User: The target is the bacterial transcriptional regulator AbiEi, a type IV antitoxin.

Target sequence: MTESIENKILAKIKKNRRGRIFFVDDFIAVAVAKTVNKTLERLATKGELTRIARGIYTRPEMSKLLGQPLTPSTEVIAKAIAKRDRARILPTGTYALNMLGLSTQVPMNVVYLTDGAARKIQLGKRSILFKKTTPKNLAVEGELTGLAIQALRVLEKDKVTEEQEQKIIEFLKKEKPEVLARDIALAPEWIRQIMRKALPLKP

Starting minibinder: MKLTEKEVKELIKEAFEKYKKDDSLWAIYAAIMYLYQIADLMKELGYDTSLLEKYIKEERKKRYKKFFKKK

Here is the predicted structure of the unmutated complex.
Amino acid sequence: MTESIENKILAKIKKNRRGRIFFVDDFIAVAVAKTVNKTLERLATKGELTRIARGIYTRPEMSKLLGQPLTPSTEVIAKAIAKRDRARILPTGTYALNMLGLSTQVPMNVVYLTDGAARKIQLGKRSILFKKTTPKNLAVEGELTGLAIQALRVLEKDKVTEEQEQKIIEFLKKEKPEVLARDIALAPEWIRQIMRKALPLKP
Amino acid sequence: MKLTEKEVKELIKEAFEKYKKDDSLWAIYAAIMYLYQIADLMKELGYDTSLLEKYIKEERKKRYKKFFKKK
């Protein structure tokens, strides 16, 4: 058993598909964190990995058409970070508006609410911002419900147009009625009024 | 430089293959954002991305309609 720490780590990485996100934590069974960090930086310098951000690495997929490596999307990176940290995340801001189709402007800078660590990750022109929030904001069970609440908060009370409201009601109707009904308690009253319009008629 | 229609359709096919196991709104949106990331890279390389961007918008509209169609 004379295989180097670097060779062990690289072998583990190469067993995975290109585009997978790796953290120091993925290799602490092989060596102490300081050694793993130095090894990953060395592998990146050698061109075996791409360093996405501090402590975050990938073997990128290659675009056949462009002949260029492709960094994983902000959505993939954000979910990988949330999973490593065992944190819940919820899109917010103009990102939530665009995800629901309420805005045509595709954001370069995406924002998530989190119960994990607050941080910003710069990815060239793009960025991921994790903002800490209260447990109540992350307790939402319904995916569409969570997005709709954040979209309404960004639009602001008294500034939501009738067209925007109707579109949000339509989205909420795709949520399971039971889930929507449980999630109503997590929203302020002015949002609850809109959410009630998406429930089936009369309790 | 210009992309052919065949190249655009292949890029779109590849993006949605990456997320085919997940039929959530997140998966649809992630594929769309992956395509816009490619479009941004192509602009930096001197490509005209107008055809790609047109097809991304059309594919998003189609996928969202299907997603919000109950059952």

All structures and binding effects here are computed, not measured. What does the binder substitution L25G do?

Reply: It brings a large predicted loss. In helix 2, L25 rests against target M99, and glycine gives up that contact while probably destabilizing the helix. Binder Y29 and R60 also lose hydrogen bonds to target N98.

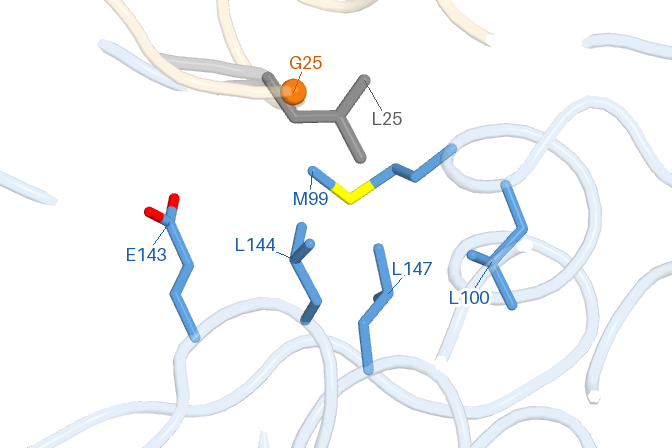
L25G, with the old side chain gray, the new residue orange, and target M99, E143 and L144 blue. Only one of the repeated predictions is pictured each time, with dashes for its possible hydrogen bonds; some don't hold up in repeat predictions, and the text doesn't count them.

User: What about E53L with K70L?

Reply: The pair is favored by the calculation and becomes the running best. Binder position 53, in helix 3, has no stable target contact either way, while loop position 70 goes from grazing target K174 to grazing F171. These contacts hardly explain the gain, and neither substitution can be credited alone.

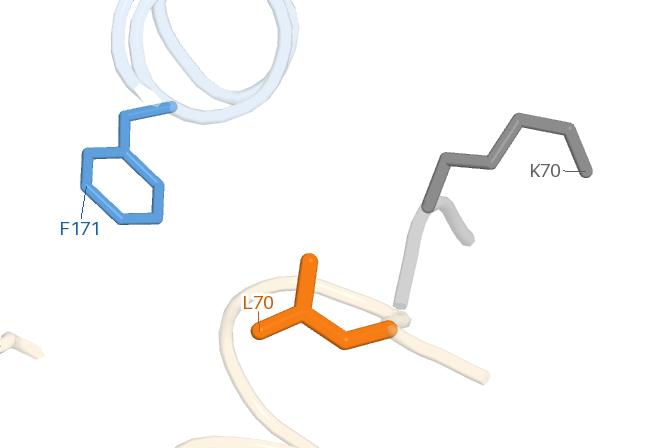
K70L near target F171, with the old binder overlaid on the new pose.

User: How do K18N and W26G fare on that background?

Reply: They are predicted to diminish binding. In helix 1, K18N trades a salt bridge with target E61 for a hydrogen bond to target R17. In helix 2, W26G removes the ring lying against target E75 and K79, leaving a backbone hydrogen bond to E143. Either could be responsible.

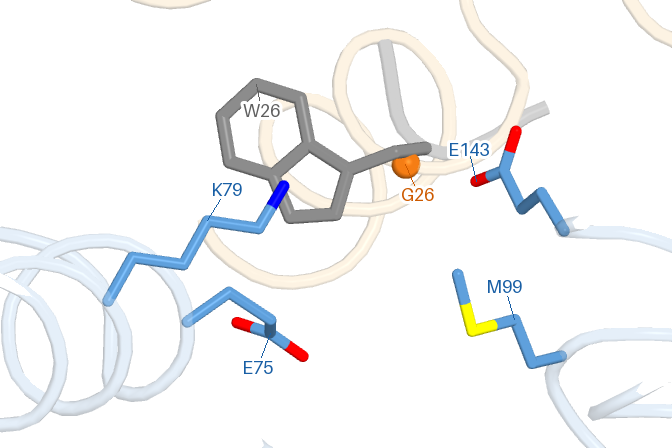
W26G with target E75, K79, M99 and E143.

User: And R60Q?

Reply: The calculation disfavors it. From helix 3, R60 hydrogen-bonds to the backbone and side chain of target N98. Glutamine only brushes N98, apparently lacking the reach to keep those bonds.

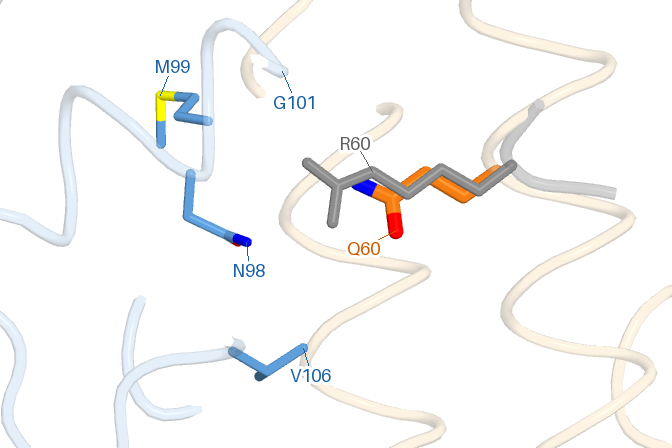
R60Q with target N98, M99 and V106.

User: What happens with L3F and F68W together?

Reply: This trial gives a predicted loss. Binder loop residue 3 moves from skimming target L65 to resting on L66. In helix 3, W68 keeps target F171 but exchanges L144 for G101 and K167. Binder L45 and Y47 lose target L66, so the larger rings may disturb existing packing, though their effects cannot be separated.

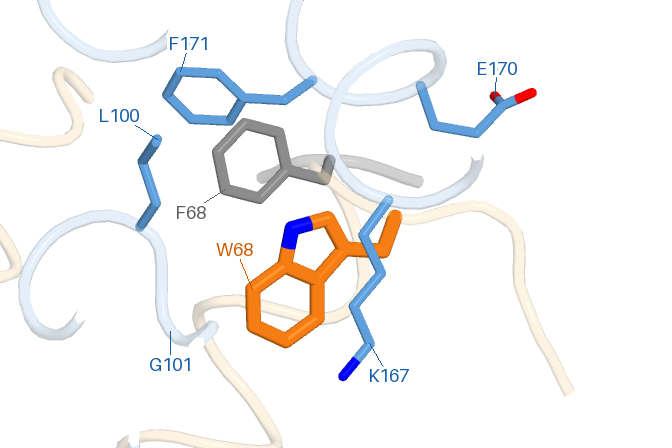
F68W near target G101, K167 and F171, with the old binder overlaid on the new pose.

User: What about L11V with R60G?

Reply: They are predicted to be strongly deleterious. In helix 1, the shorter valine retains little of leucine's contact with target L65. G60 abandons target N98, and binder Y64 loses its hydrogen bond to the target M99 backbone. Both substitutions plausibly contribute.

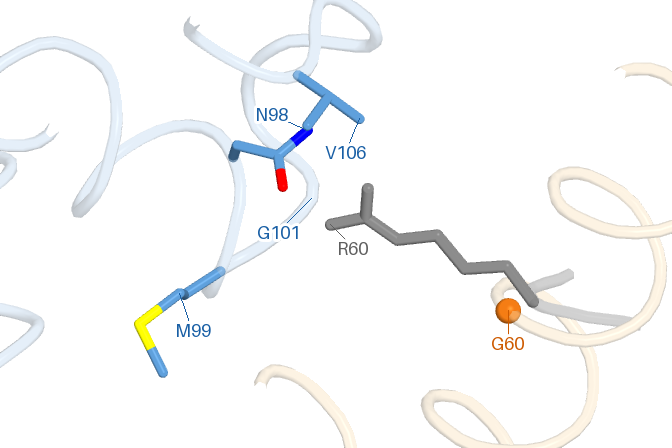
R60G with target N98, M99 and V106.

User: How does L25Y do?

Reply: The predicted loss is large. In the running best, L25 sits against target L144. Tyrosine instead contacts target M99 and F171 and hydrogen-bonds to the backbone of M99 and L100. Meanwhile, binder W26 leaves target E75 and K79 for M99 and E143, suggesting that the added bulk displaces a useful neighbor.

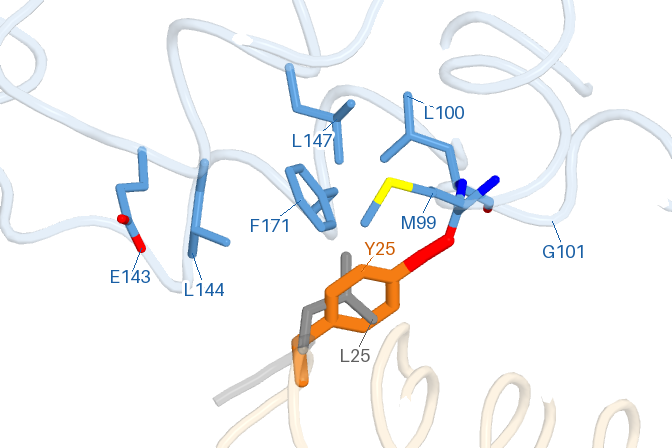
L25Y with target M99, L100, L144 and F171.

User: What does E14D do?

Reply: It is predicted to boost binding and joins E53L and K70L in the running best. Neither side chain at this helix 1 position steadily contacts the target, so the effect seems indirect. Binder W26 gains contact with target V76, while binder Y34 and Q37 gain hydrogen bonds to target E61 and the P72 backbone, respectively.

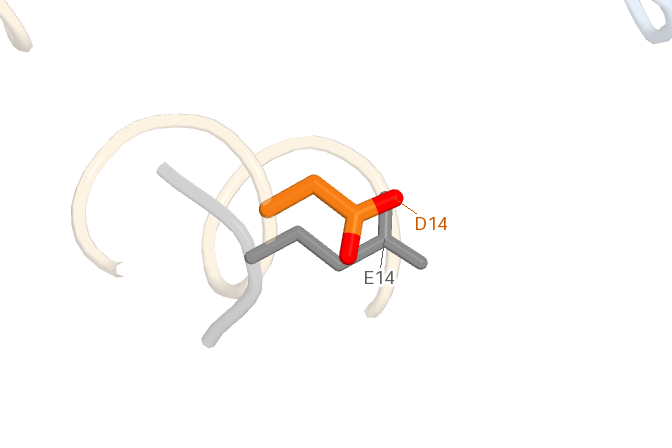
E14D, with no target residue close enough to draw.

User: And W26F?

Reply: It is disfavored by the calculation. Tryptophan lies against target E75, V76 and K79, whereas phenylalanine settles among M99, E143, L144 and L147. Binder Y34 also loses its bond to target E61. The new hydrophobic contacts apparently cannot replace what the broader ring provides.

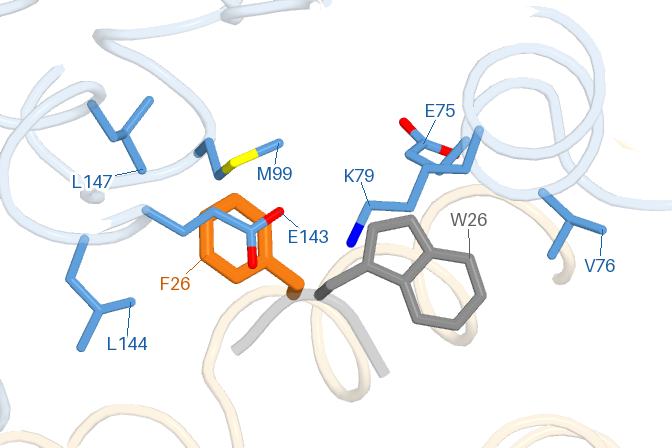
W26F with target E75, V76, K79, M99 and L144.

User: What about Y29M?

Reply: This is a predicted gain, carried forward into the running best. In helix 2, Y29 touches target E75, Y95, N98 and M99 and hydrogen-bonds to N98. Methionine keeps only M99, but binder L25 and Y64 now also nestle against that residue. A flexible, nonpolar side chain may let its neighbors close around it.

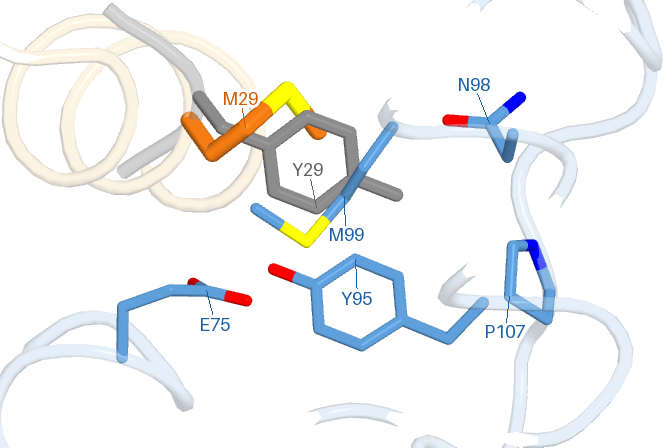
Y29M with target E75, Y95, N98 and M99.

User: How does Q37T compare?

Reply: Predicted binding diminishes. From helix 2, Q37 hydrogen-bonds to the target backbone at T71, P72 and T74. Threonine only grazes target T71 and R126, and is probably too short to stand in for the amide.

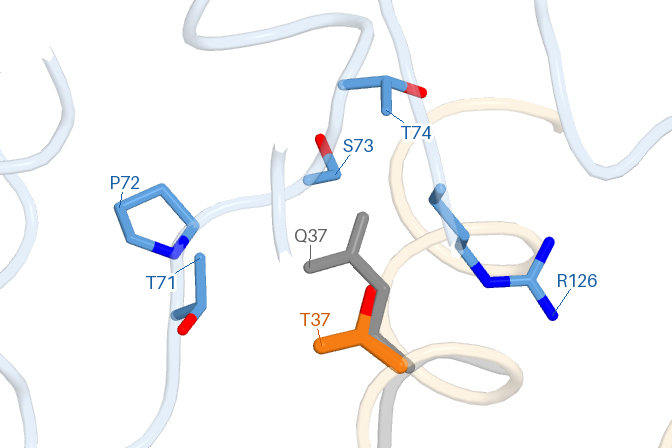
Q37T with target T71, P72, T74 and R126.

User: What about M42R with L70R?

Reply: The calculation strongly disfavors the pair. In helix 2, R42 still contacts target L66, as methionine does, while binder loop residue 70 goes from no stable contact to brushing target K174. Binder L45 and Y47 lose target Q68 and L66, respectively. A charge beside nonpolar L66 may be costly, but this trial does not isolate it.

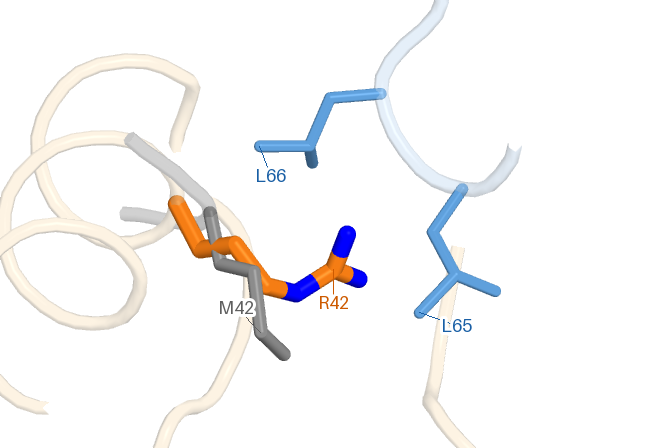
M42R with target L65 and L66.

User: What does R60E do?

Reply: It is predicted to be deleterious. Glutamate cannot donate arginine's hydrogen bonds to target N98 and merely skims V106. Binder Y64 also loses its bond to the target M99 backbone. As with glutamine and glycine, a long hydrogen-bond donor seems to be what is missing.

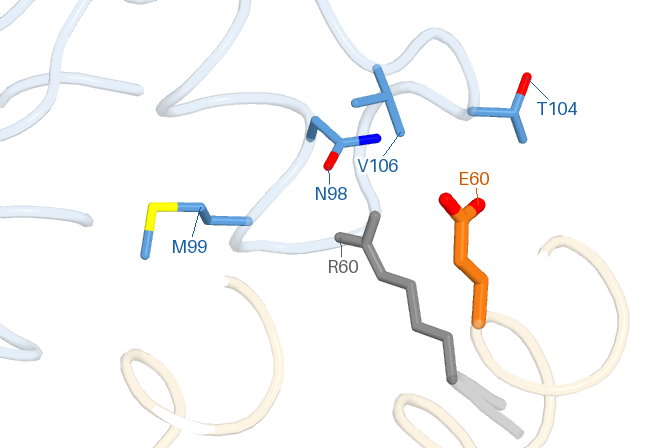
R60E with target N98, M99 and V106.

User: And M33H?

Reply: The result is a predicted loss. In helix 2, M33 lies against target E75 and V106. Histidine keeps both, adds target Y95, and hydrogen-bonds to T74 and E75. The contacts do not explain the loss, though stripping water from a polar ring may cost more than those bonds return.

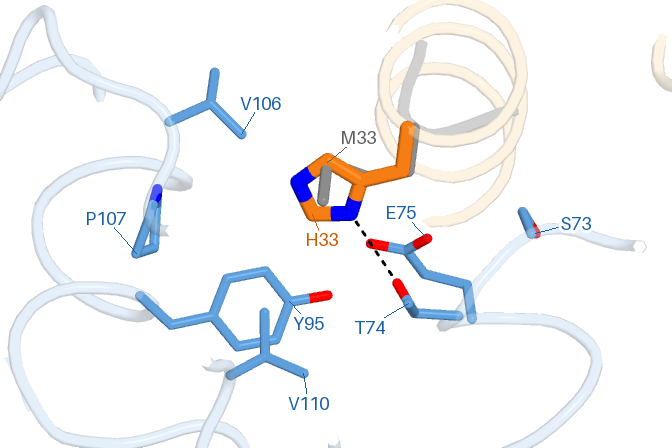
M33H with target T74, E75, Y95 and V106.

User: How about L41Q?

Reply: It is predicted to diminish binding. L41, in helix 2, leans on target L66 and Q68, and glutamine trades this for a hydrogen bond to the P69 backbone. Nonpolar packing appears to be worth more here.

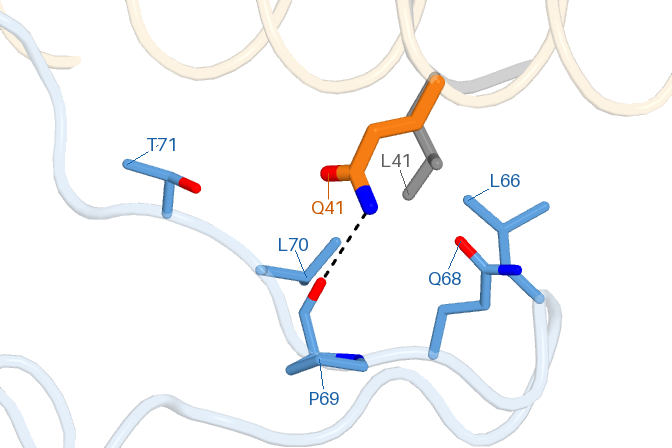
L41Q with target L66, Q68 and P69.

User: What happens with M29E?

Reply: It is predicted to be neutral, so the running best keeps methionine. Glutamate retains contact with target M99 and adds a hydrogen bond to Y95, but binder R60 and Y64 lose their bonds to the target backbone at N98 and M99. These changes may roughly cancel.

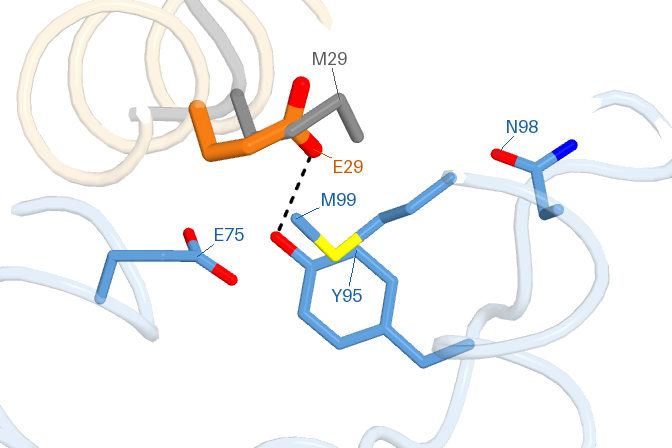
M29E with target Y95, N98 and M99.

User: Which design is best overall, and what does this target want?

Reply: The best design carries E14D, Y29M, E53L and K70L, a large predicted gain over the start, with a confidently modelled interface.

Its sequence: MKLTEKEVKELIKDAFEKYKKDDSLWAIMAAIMYLYQIADLMKELGYDTSLLLKYIKEERKKRYKKFFKLK

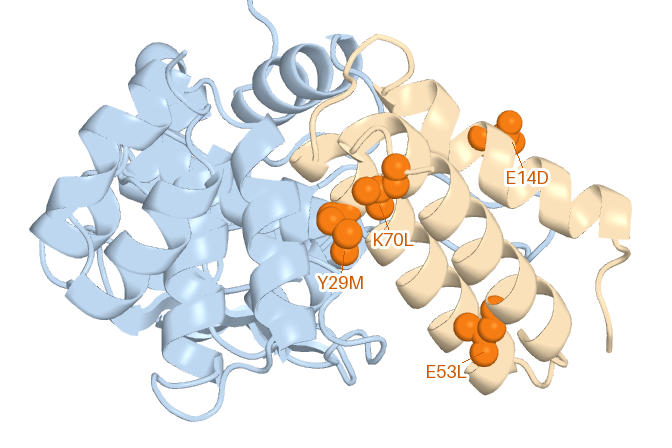
The final complex, with the target pale blue, the binder pale orange, and side chains that differ from the start as orange spheres.

The predictions favor an interface centered on binder helix 2. They prefer a medium-sized leucine at 25 by target M99, tryptophan at 26 against target E75, V76 and K79, and methionine at 33 by target V106. At binder position 29, flexible methionine outperforms tyrosine, and glutamate does about as well as methionine. Nonpolar binder L11, L41 and M42 cover target L65 and L66, although only L41 is tested alone.

The favored polar residues are long enough to reach the target backbone: binder Q37 at target T71, P72 and T74, and binder R60 at target N98. The model also retains salt bridges from binder K18 and D40 to target E61 and R126, respectively, whose individual worth is untested.

The predictions argue against glycine or tyrosine at binder position 25, a smaller residue at 26, shorter side chains at 37 or 60, and polar replacements at 33 or 41, even when these add hydrogen bonds.